Designing a minibinder for methylglyoxal synthase

The target is bacterial methylglyoxal synthase: MKIALIAHDKKKADMVAFVKEHLNVFKAHELYATGTTGSILIKYTGLKIHLKKSGPLGGDQEIGSMVANQLIDMIIFFRDPLTAQPHEPDVSALLRLSDHYEIPLATNRSTADLFINALEK

The starting binder is: SGGMSEKEREELLAKLKKIRKFLKKNKFSKSDAKFFKKVIKKFKKLVKSRKHSFEDLKQAILVLKHHIRKVLKAQ

Predicted complex (target, then binder):
């Protein structure tokens, strides 16, 4: 499966912890991430991750393009719902694309844990 | 409220039934078939338990649908 990993700044540590908890699952799949999220994940997990631009530089737009071209099978996007981000408008476009193309999207750890049940052998 | 209506529960069980039929209709290795049967059984329990929202389970079942199709295509 082709999996996109995205986290807001305050959620990057949570994303690292989640991926480390399920390392054997994630290493069995093709991983894509926005640049800052992907760099931190590579540093702390050693996984092979295809880096896209950072969120402020259009990385979510790049992932959205991959969704539209059927190059992404699922998205894990740990959002910070309590802090307004100046660059958040690109997030709405990605959410709309995931709905339109029926790409499963987890926006928190509880939902992402359910997704793991479908991936873990 | 239980968070999920009876109609929503029936919709999710119907989706799992379609995935089960897809598993039977196509040739999978013994290990892959065993894995997907186990996941389908687990998701049926989760739907009946009412511990998760309709949207969360719908998204998780969609992951299962994509995974089973990708495994078939790769063999």
């Amino acid at each position: 499966m082709k999996i996109a990993l995205i986290a807001h700044d305050k959620k990057k540590a949570d994303m690292v912890a989640f991926v480390k908890e399920h390392l054997n699952v994630f290493k069995a799949h093709e991983l894509y991430a926005t640049g800052t999220t992907g760099s931190i994940l590579i540093k702390y997990t050693g996984l092979k991750i295809h880096l896209k631009k950072s969120g402020p530089l259009g990385g979510d737009q790049e992932i959205g393009s991959m969704v539209a071209n059927q190059l992404i099978d699922m998205i894990i996007f740990f959002r910070d719902p309590l802090t307004a981000q100046p660059h958040e408008p690109d997030v709405s476009a990605l959410l709309r694309l995931s709905d339109h193309y029926e790409i499963p999207l987890a926006t928190n750890r509880s939902t992402a844990d359910l997704f793991i049940n479908a991936l873990e052998k | 409220s239980g968070g999920m209506s009876e109609k929503e529960r029936e919709e999710l069980l119907a989706k799992l039934k379609k995935i089960r039929k897809f598993l039977k209709k196509n040739k999978f290795s013994k290990s892959d078939a065993k894995f997907f049967k186990k996941v389908i059984k687990k998701f049926k329990k989760l739907v009946k338990s009412r511990k998760h929202s309709f949207e969360d389970l719908k998204q998780a079942i969609l992951v299962l649908k994509h995974h089973i199709r990708k495994v078939l295509k790769a063999q």

Every structure and effect on binding described here comes from computation, not experiment.

Problem. The binder's Val63, in helix 3, rests against target Met74, Pro104, Phe115, Ala118 and Leu119. Should V63Y bind better or worse than the starting design, the initial reference?

Solution. Far worse, by prediction. No reliable complex emerges, perhaps because tyrosine is too large for this hydrophobic patch.

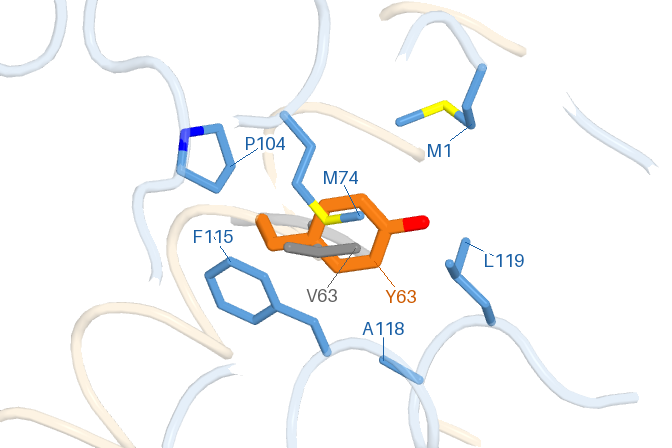
V63Y, with the old side chain gray, the new one orange, and target residues including Met74, Pro104 and Phe115 blue. Each close-up shows one of several predicted models, with close polar atoms joined by dashes; the text goes by what most predictions agree on, which may be fewer bonds.

Problem. Binder Asp56, in helix 3, hydrogen-bonds to target Thr111. What is the effect of D56S?

Solution. Favourable: predicted binding improves, and this design becomes the reference. Serine keeps the bond, and may cost less than a charged group to withdraw from water.

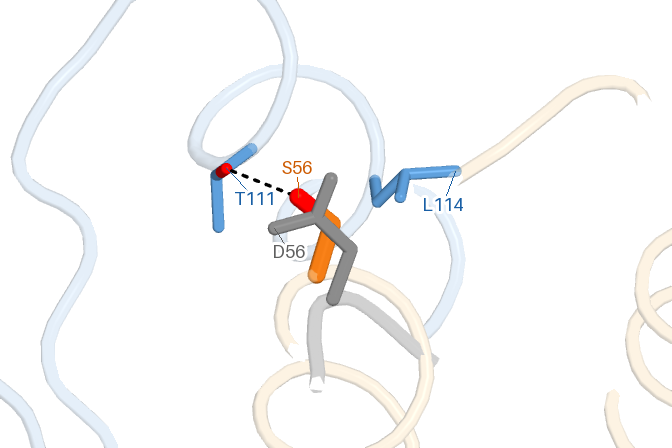
D56S beside target Thr111 and Leu114.

Problem. Binder Phe43, in helix 2, touches target Asn117 and Ala118, while binder Val63 covers the hydrophobic patch and Lys70 pairs with target Asp73. Is F43V/V63L/K70T positive, negative or null for predicted affinity?

Solution. Strongly negative. Leu63 still reaches the patch, but Val43 loses contact and Thr70 cannot form the salt bridge. Any of these replacements could contribute.

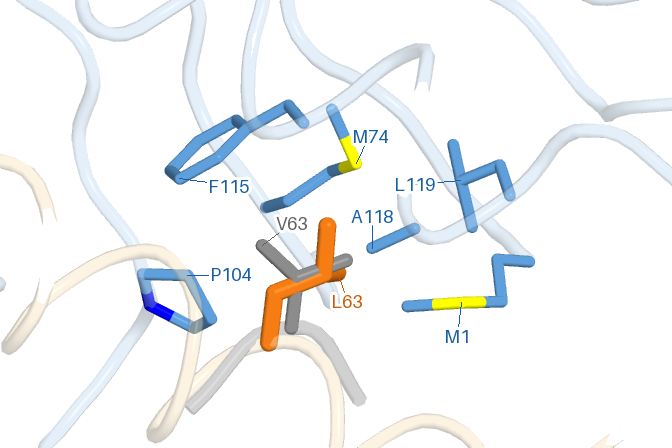
V63L among target Met74, Pro104 and Phe115.

Problem. Binder Lys34 and Lys38, in helix 2, make no lasting target contact, and Val63 sits on the patch. Is predicted binding up, down or flat after K34R/K38R/V63A?

Solution. Up, and these replacements join D56S in the reference. Arg34 stays free, Arg38 grazes target Glu120 and Lys121, and Ala63 touches target Pro104 and Phe115. Binder Phe35 gains target Ala118, and binder Gln59 settles against target Leu105. Alanine may let the helices seat better, though its effect is not isolated.

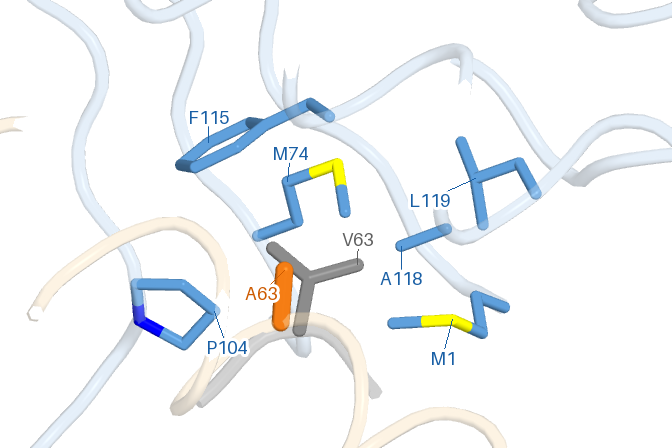
V63A among target Pro104, Phe115 and Ala118.

Problem. Binder Phe35, in helix 2, lies along target Ala118 through Lys121. Could you say how F35W affects affinity?

Solution. Predicted affinity drops. Tryptophan hydrogen-bonds to the backbone of target Glu120 but loses Ala118, suggesting a poorer fit that the bond cannot offset.

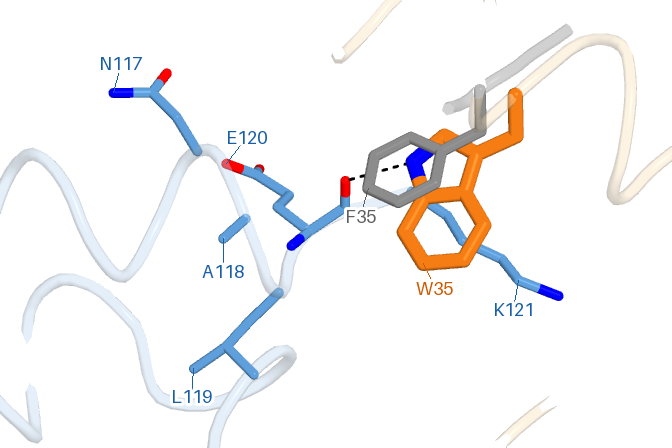
F35W beside target Asn117 through Lys121.

Problem. Binder Phe35 lines the target's C-terminal end, loop residue His52 touches target Leu114, and Leu62 in helix 3 meets target Glu102 and Pro104. Does F35W/H52M/L62Y leave binding better or worse?

Solution. Far worse, in the prediction. All three positions keep their partners, and binder Lys65 gains a salt bridge to target Glu102, so the contacts do not explain the fall.

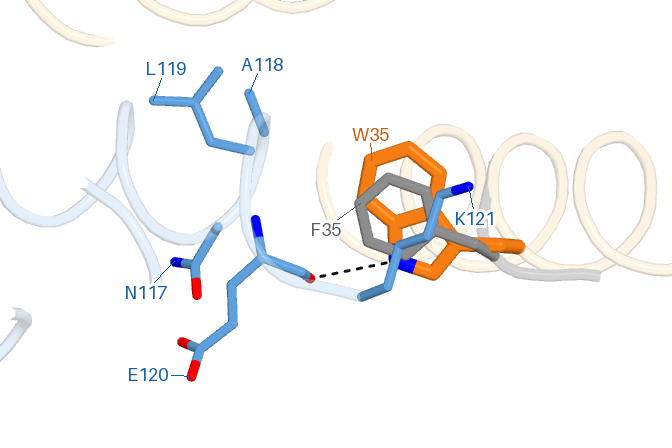
F35W near target Ala118, Leu119 and Glu120.

Problem. Binder Arg38 only brushes target Glu120 and Lys121. How should R38D bind compared with the reference?

Solution. It is expected to bind worse. Aspartate loses that light contact, and its negative charge may repel target Glu120.

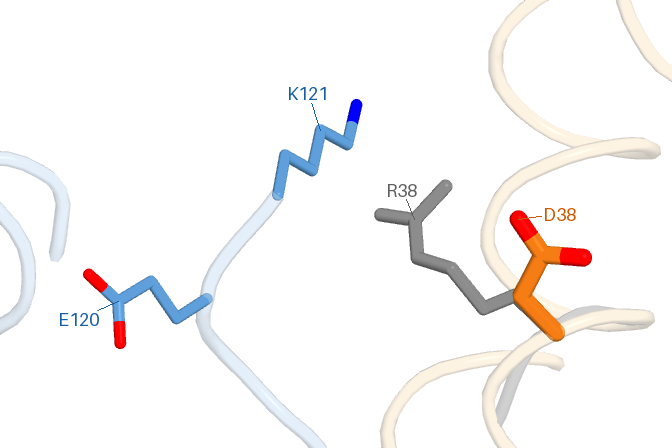
R38D with target Glu120 and Lys121.

Problem. Binder Lys27 sits in a loop off the interface, Phe35 lines the target's end, and His66 in helix 3 touches target Pro104 and bonds to the Glu102 backbone. How would you characterise K27R/F35H/H66Y?

Solution. Unfavourable: modelled binding suffers. Arg27 remains free, and Tyr66 keeps the histidine's contacts while adding target Met1. His35 bonds to the target's Glu120 backbone but gives up Ala118 and Leu119, a plausible cause.

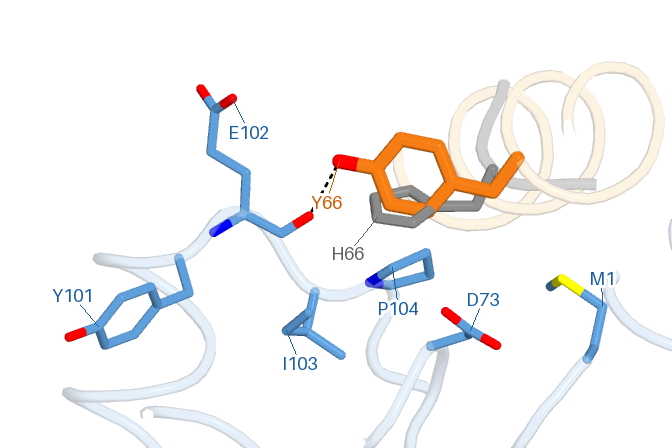
H66Y among target Met1, Glu102 and Pro104.

Problem. In binder helix 3, Gln59 and His67 hydrogen-bond to the backbones of target Leu105 and Ala118 respectively, flanking binder Ala63 on the patch. Does Q59P/A63Y/H67W rate as positive, negative or null?

Solution. Strongly negative for predicted affinity, with no dependable bound structure. Proline may distort the helix, and the large rings may crowd the target.

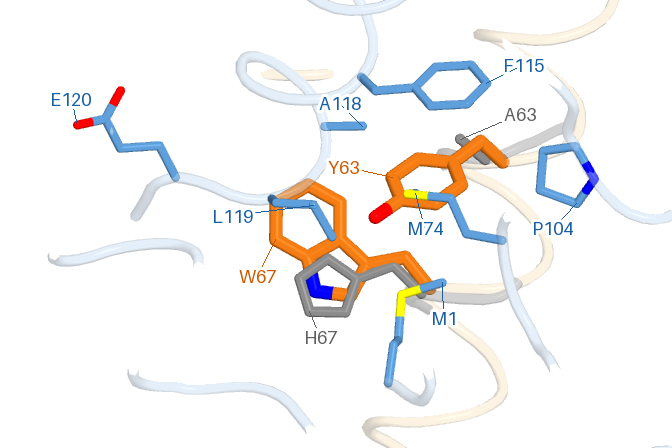
A63Y/H67W laid onto the earlier design's pose, near target Pro104, Phe115 and Leu119.

Problem. Binder Phe35 contacts target Ala118 through Lys121, and F35Y adds just a hydroxyl. Does predicted binding go up, down or stay flat?

Solution. Sharply down. Tyrosine bonds to the backbones of target Glu120 and Lys121 but leaves Ala118 and Leu119. Nonpolar packing appears to matter more here than hydrogen bonds.

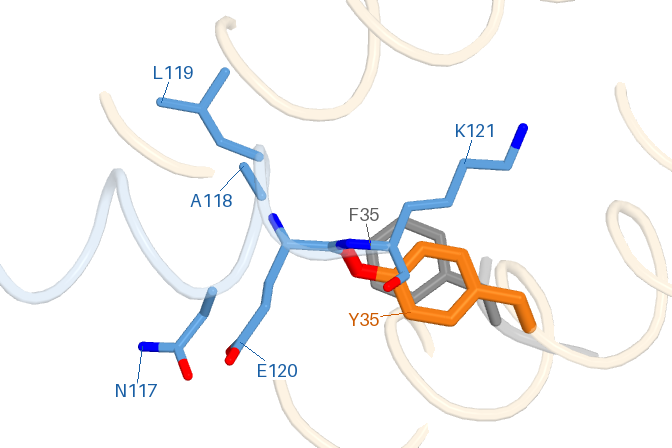
F35Y beside target Asn117 through Lys121.

Problem. Binder Phe43 meets target Asn117 and Ala118, while binder Gln59 and Ala63 both touch target Phe115. Could you tell what F43V/Q59F/A63F does to affinity?

Solution. Computed affinity drops steeply, and the binder cannot be placed with confidence. Two new rings may overfill the space around target Phe115, and Phe59 cannot make glutamine's hydrogen bond.

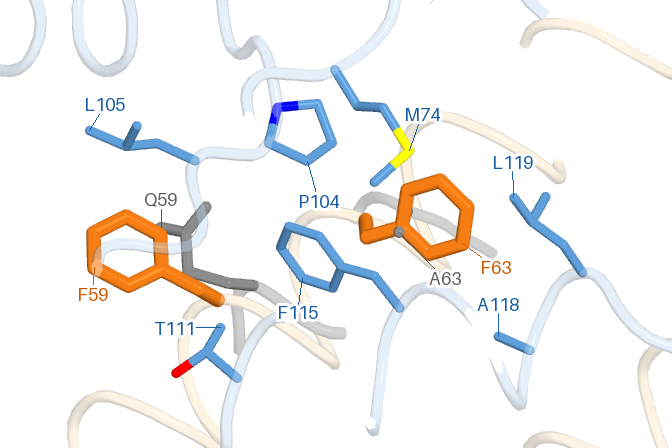
A63F/Q59F near target Pro104, Leu105 and Phe115.

Problem. Binder Leu46, in helix 2, grazes target Leu114, Gln59 bonds to target Leu105, and Ala63 faces the patch. Is binding better or worse with L46V/Q59N/A63W?

Solution. Predicted binding is far worse, and the bound arrangement is uncertain. Tryptophan is probably too bulky, and asparagine may be too short to reach the target's backbone.

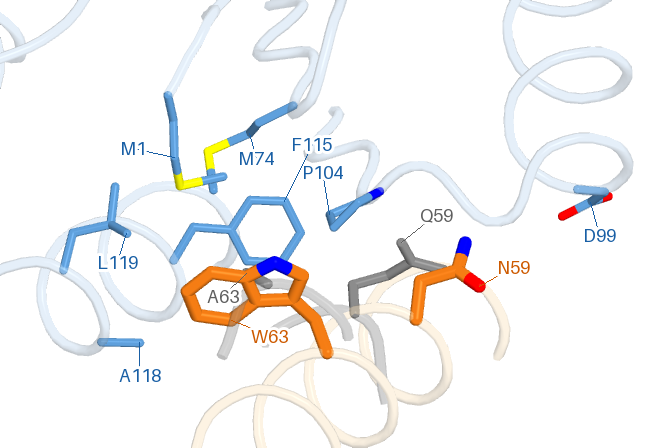
A63W/Q59N near target Met74, Pro104 and Phe115.

Problem. Binder Phe35 lines the target's end, Ala63 faces the patch, and neighbouring Leu64 skims target Ala118. How should F35A/A63G/L64F compare with the reference?

Solution. It is expected to bind far worse. Phe64 leans on target Ala118, but Ala35 retains only target Lys121, and Gly63 hardly reaches the patch. Lost packing and a more flexible helix are likely costs.

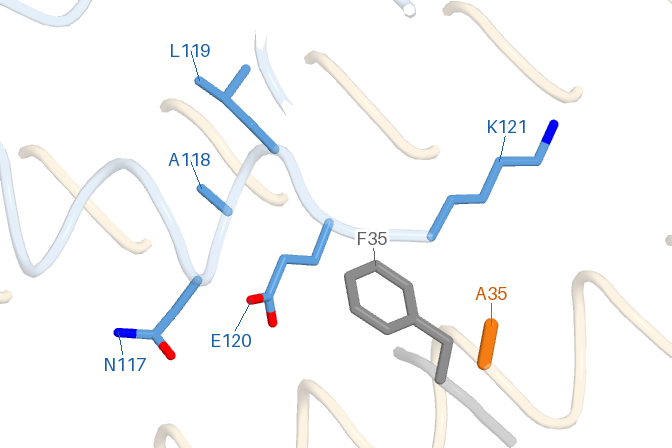
F35A beside target Ala118, Leu119 and Lys121.

Problem. Binder Lys44, in helix 2, has no regular partner on the target. What is the effect of K44A?

Solution. Neutral: predicted binding is about the same, and the reference keeps lysine. Alanine has no lasting contact either, which probably explains the tolerance.

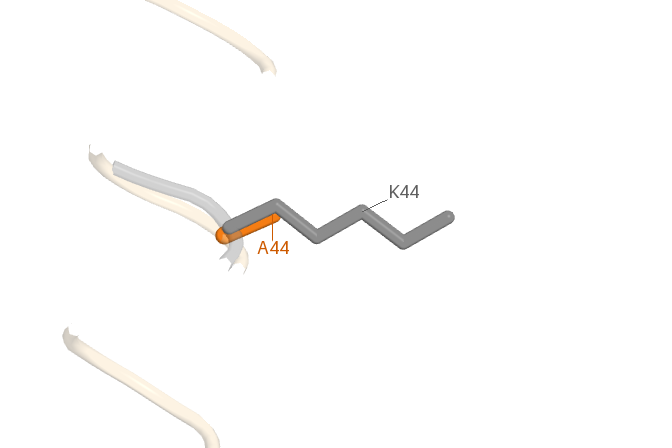
K44A, with no target residue close enough to draw.

Problem. Binder Asp32, in helix 2, forms a salt bridge with target Lys121, while binder His66 and His67 bond to the backbones of target Glu102 and Ala118. Is D32N/H66Y/H67Y positive, negative or null?

Solution. Negative for predicted affinity. Tyr66 gains contacts and Tyr67 reaches target His29, but the bond to target Ala118 disappears, and Asn32 trades the salt bridge for a hydrogen bond. These losses may outweigh the gains.

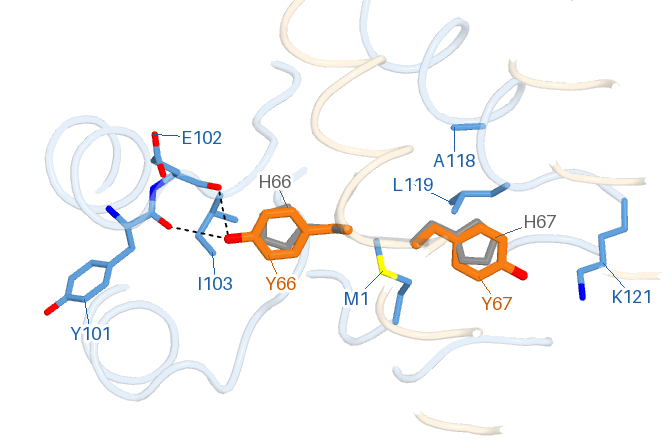
H66Y/H67Y near target Met1, Glu102 and Ala118.

Problem. Binder Arg38 brushes the target's end, Gln59 meets target Leu105 and Phe115, and Leu62 touches target Glu102 and Pro104. Up, down or flat: predicted binding after R38G/Q59R/L62V?

Solution. Far down, with no trustworthy complex to inspect. Arginine may fit poorly in glutamine's place, and both glycine and valine tend to weaken helices.

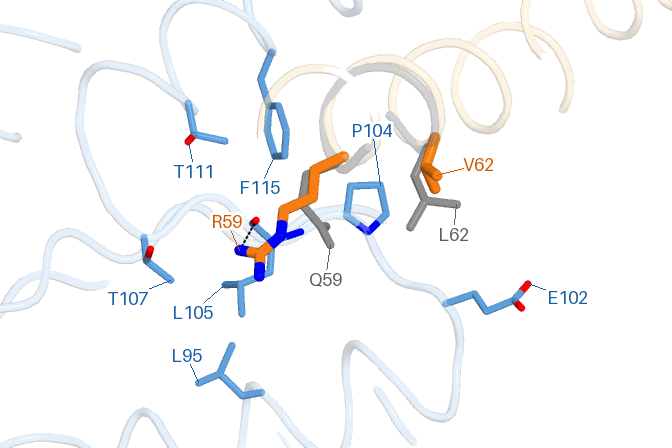
Q59R/L62V near target Glu102, Pro104 and Leu105.

Problem. Binder Lys42, in helix 2, hydrogen-bonds to target Asn117, Leu62 lies against target Glu102 and Pro104, and Lys70 pairs with target Asp73. Could you say how K42I/L62E/K70G affects affinity?

Solution. Predicted affinity falls greatly, and no clear binding mode emerges. Neither lysine's polar interaction can be preserved by its replacement, and Glu62 may repel target Glu102.

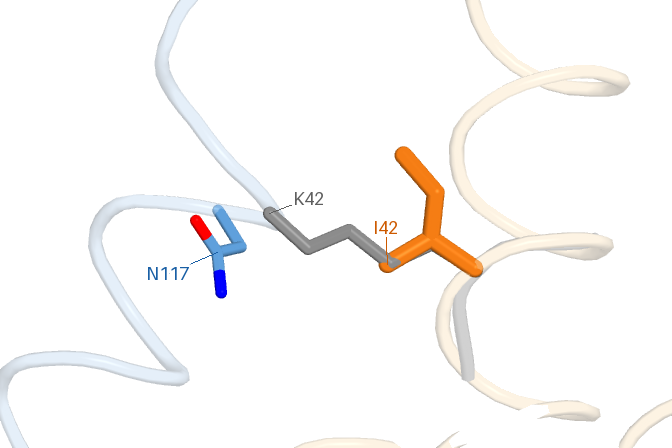
K42I laid onto the earlier design's pose, beside target Asn117.

Problem. Binder Arg38 grazes the target's end, Ser56 bonds to target Thr111, and Ala63 touches target Pro104 and Phe115. Does R38K/S56D/A63V leave binding better or worse?

Solution. Far worse, by prediction. This restores the starting sequence except for Arg34. Lys38 loses contact, Asp56 keeps its bond, and Val63 touches more of the patch, while binder Gln59 stops packing against target Leu105. More contact at position 63 need not mean a better fit.

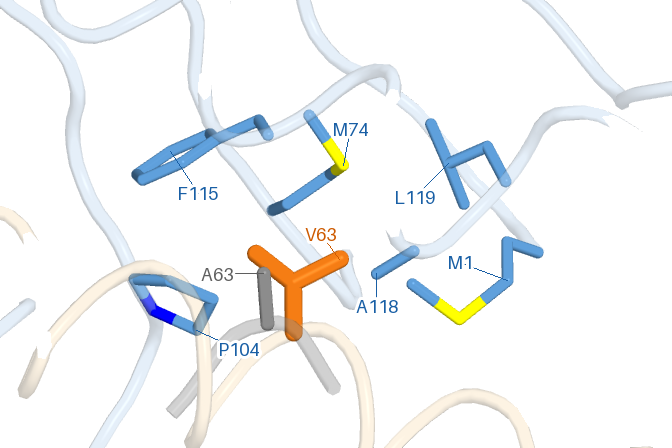
A63V among target Met74, Pro104 and Phe115.

The best design carries K34R/K38R/D56S/V63A, has a confidently modelled interface, and is predicted to bind far better than the start: SGGMSEKEREELLAKLKKIRKFLKKNKFSKSDARFFKRVIKKFKKLVKSRKHSFESLKQAILALKHHIRKVLKAQ

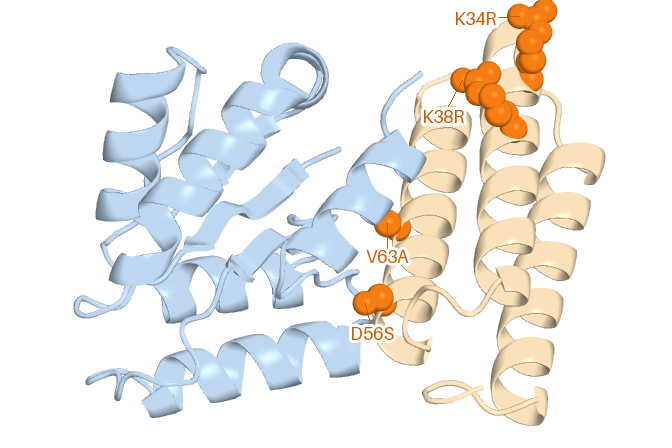
The final complex, with the target pale blue, the binder pale orange, and side chains that differ from the start as orange spheres.

The predictions favour a binder whose helix 3 presents a small side chain at position 63 to target Pro104 and Phe115, with alanine in the best design, and serine rather than aspartate at 56 against target Thr111. In helix 2 they favour Phe35 against target Ala118 and Leu119, and arginine over aspartate at 38.

The best design also keeps packing from its Phe43, His52 and Leu62, hydrogen bonds from Lys42, Gln59, His66 and His67, and salt bridges from Asp32 and Lys70. These positions change only in combinations, so their separate worth is uncertain. The predictions argue against aromatic bulk at 63, larger or more polar rings at 35, and, more tentatively, negative charges facing the target's glutamates.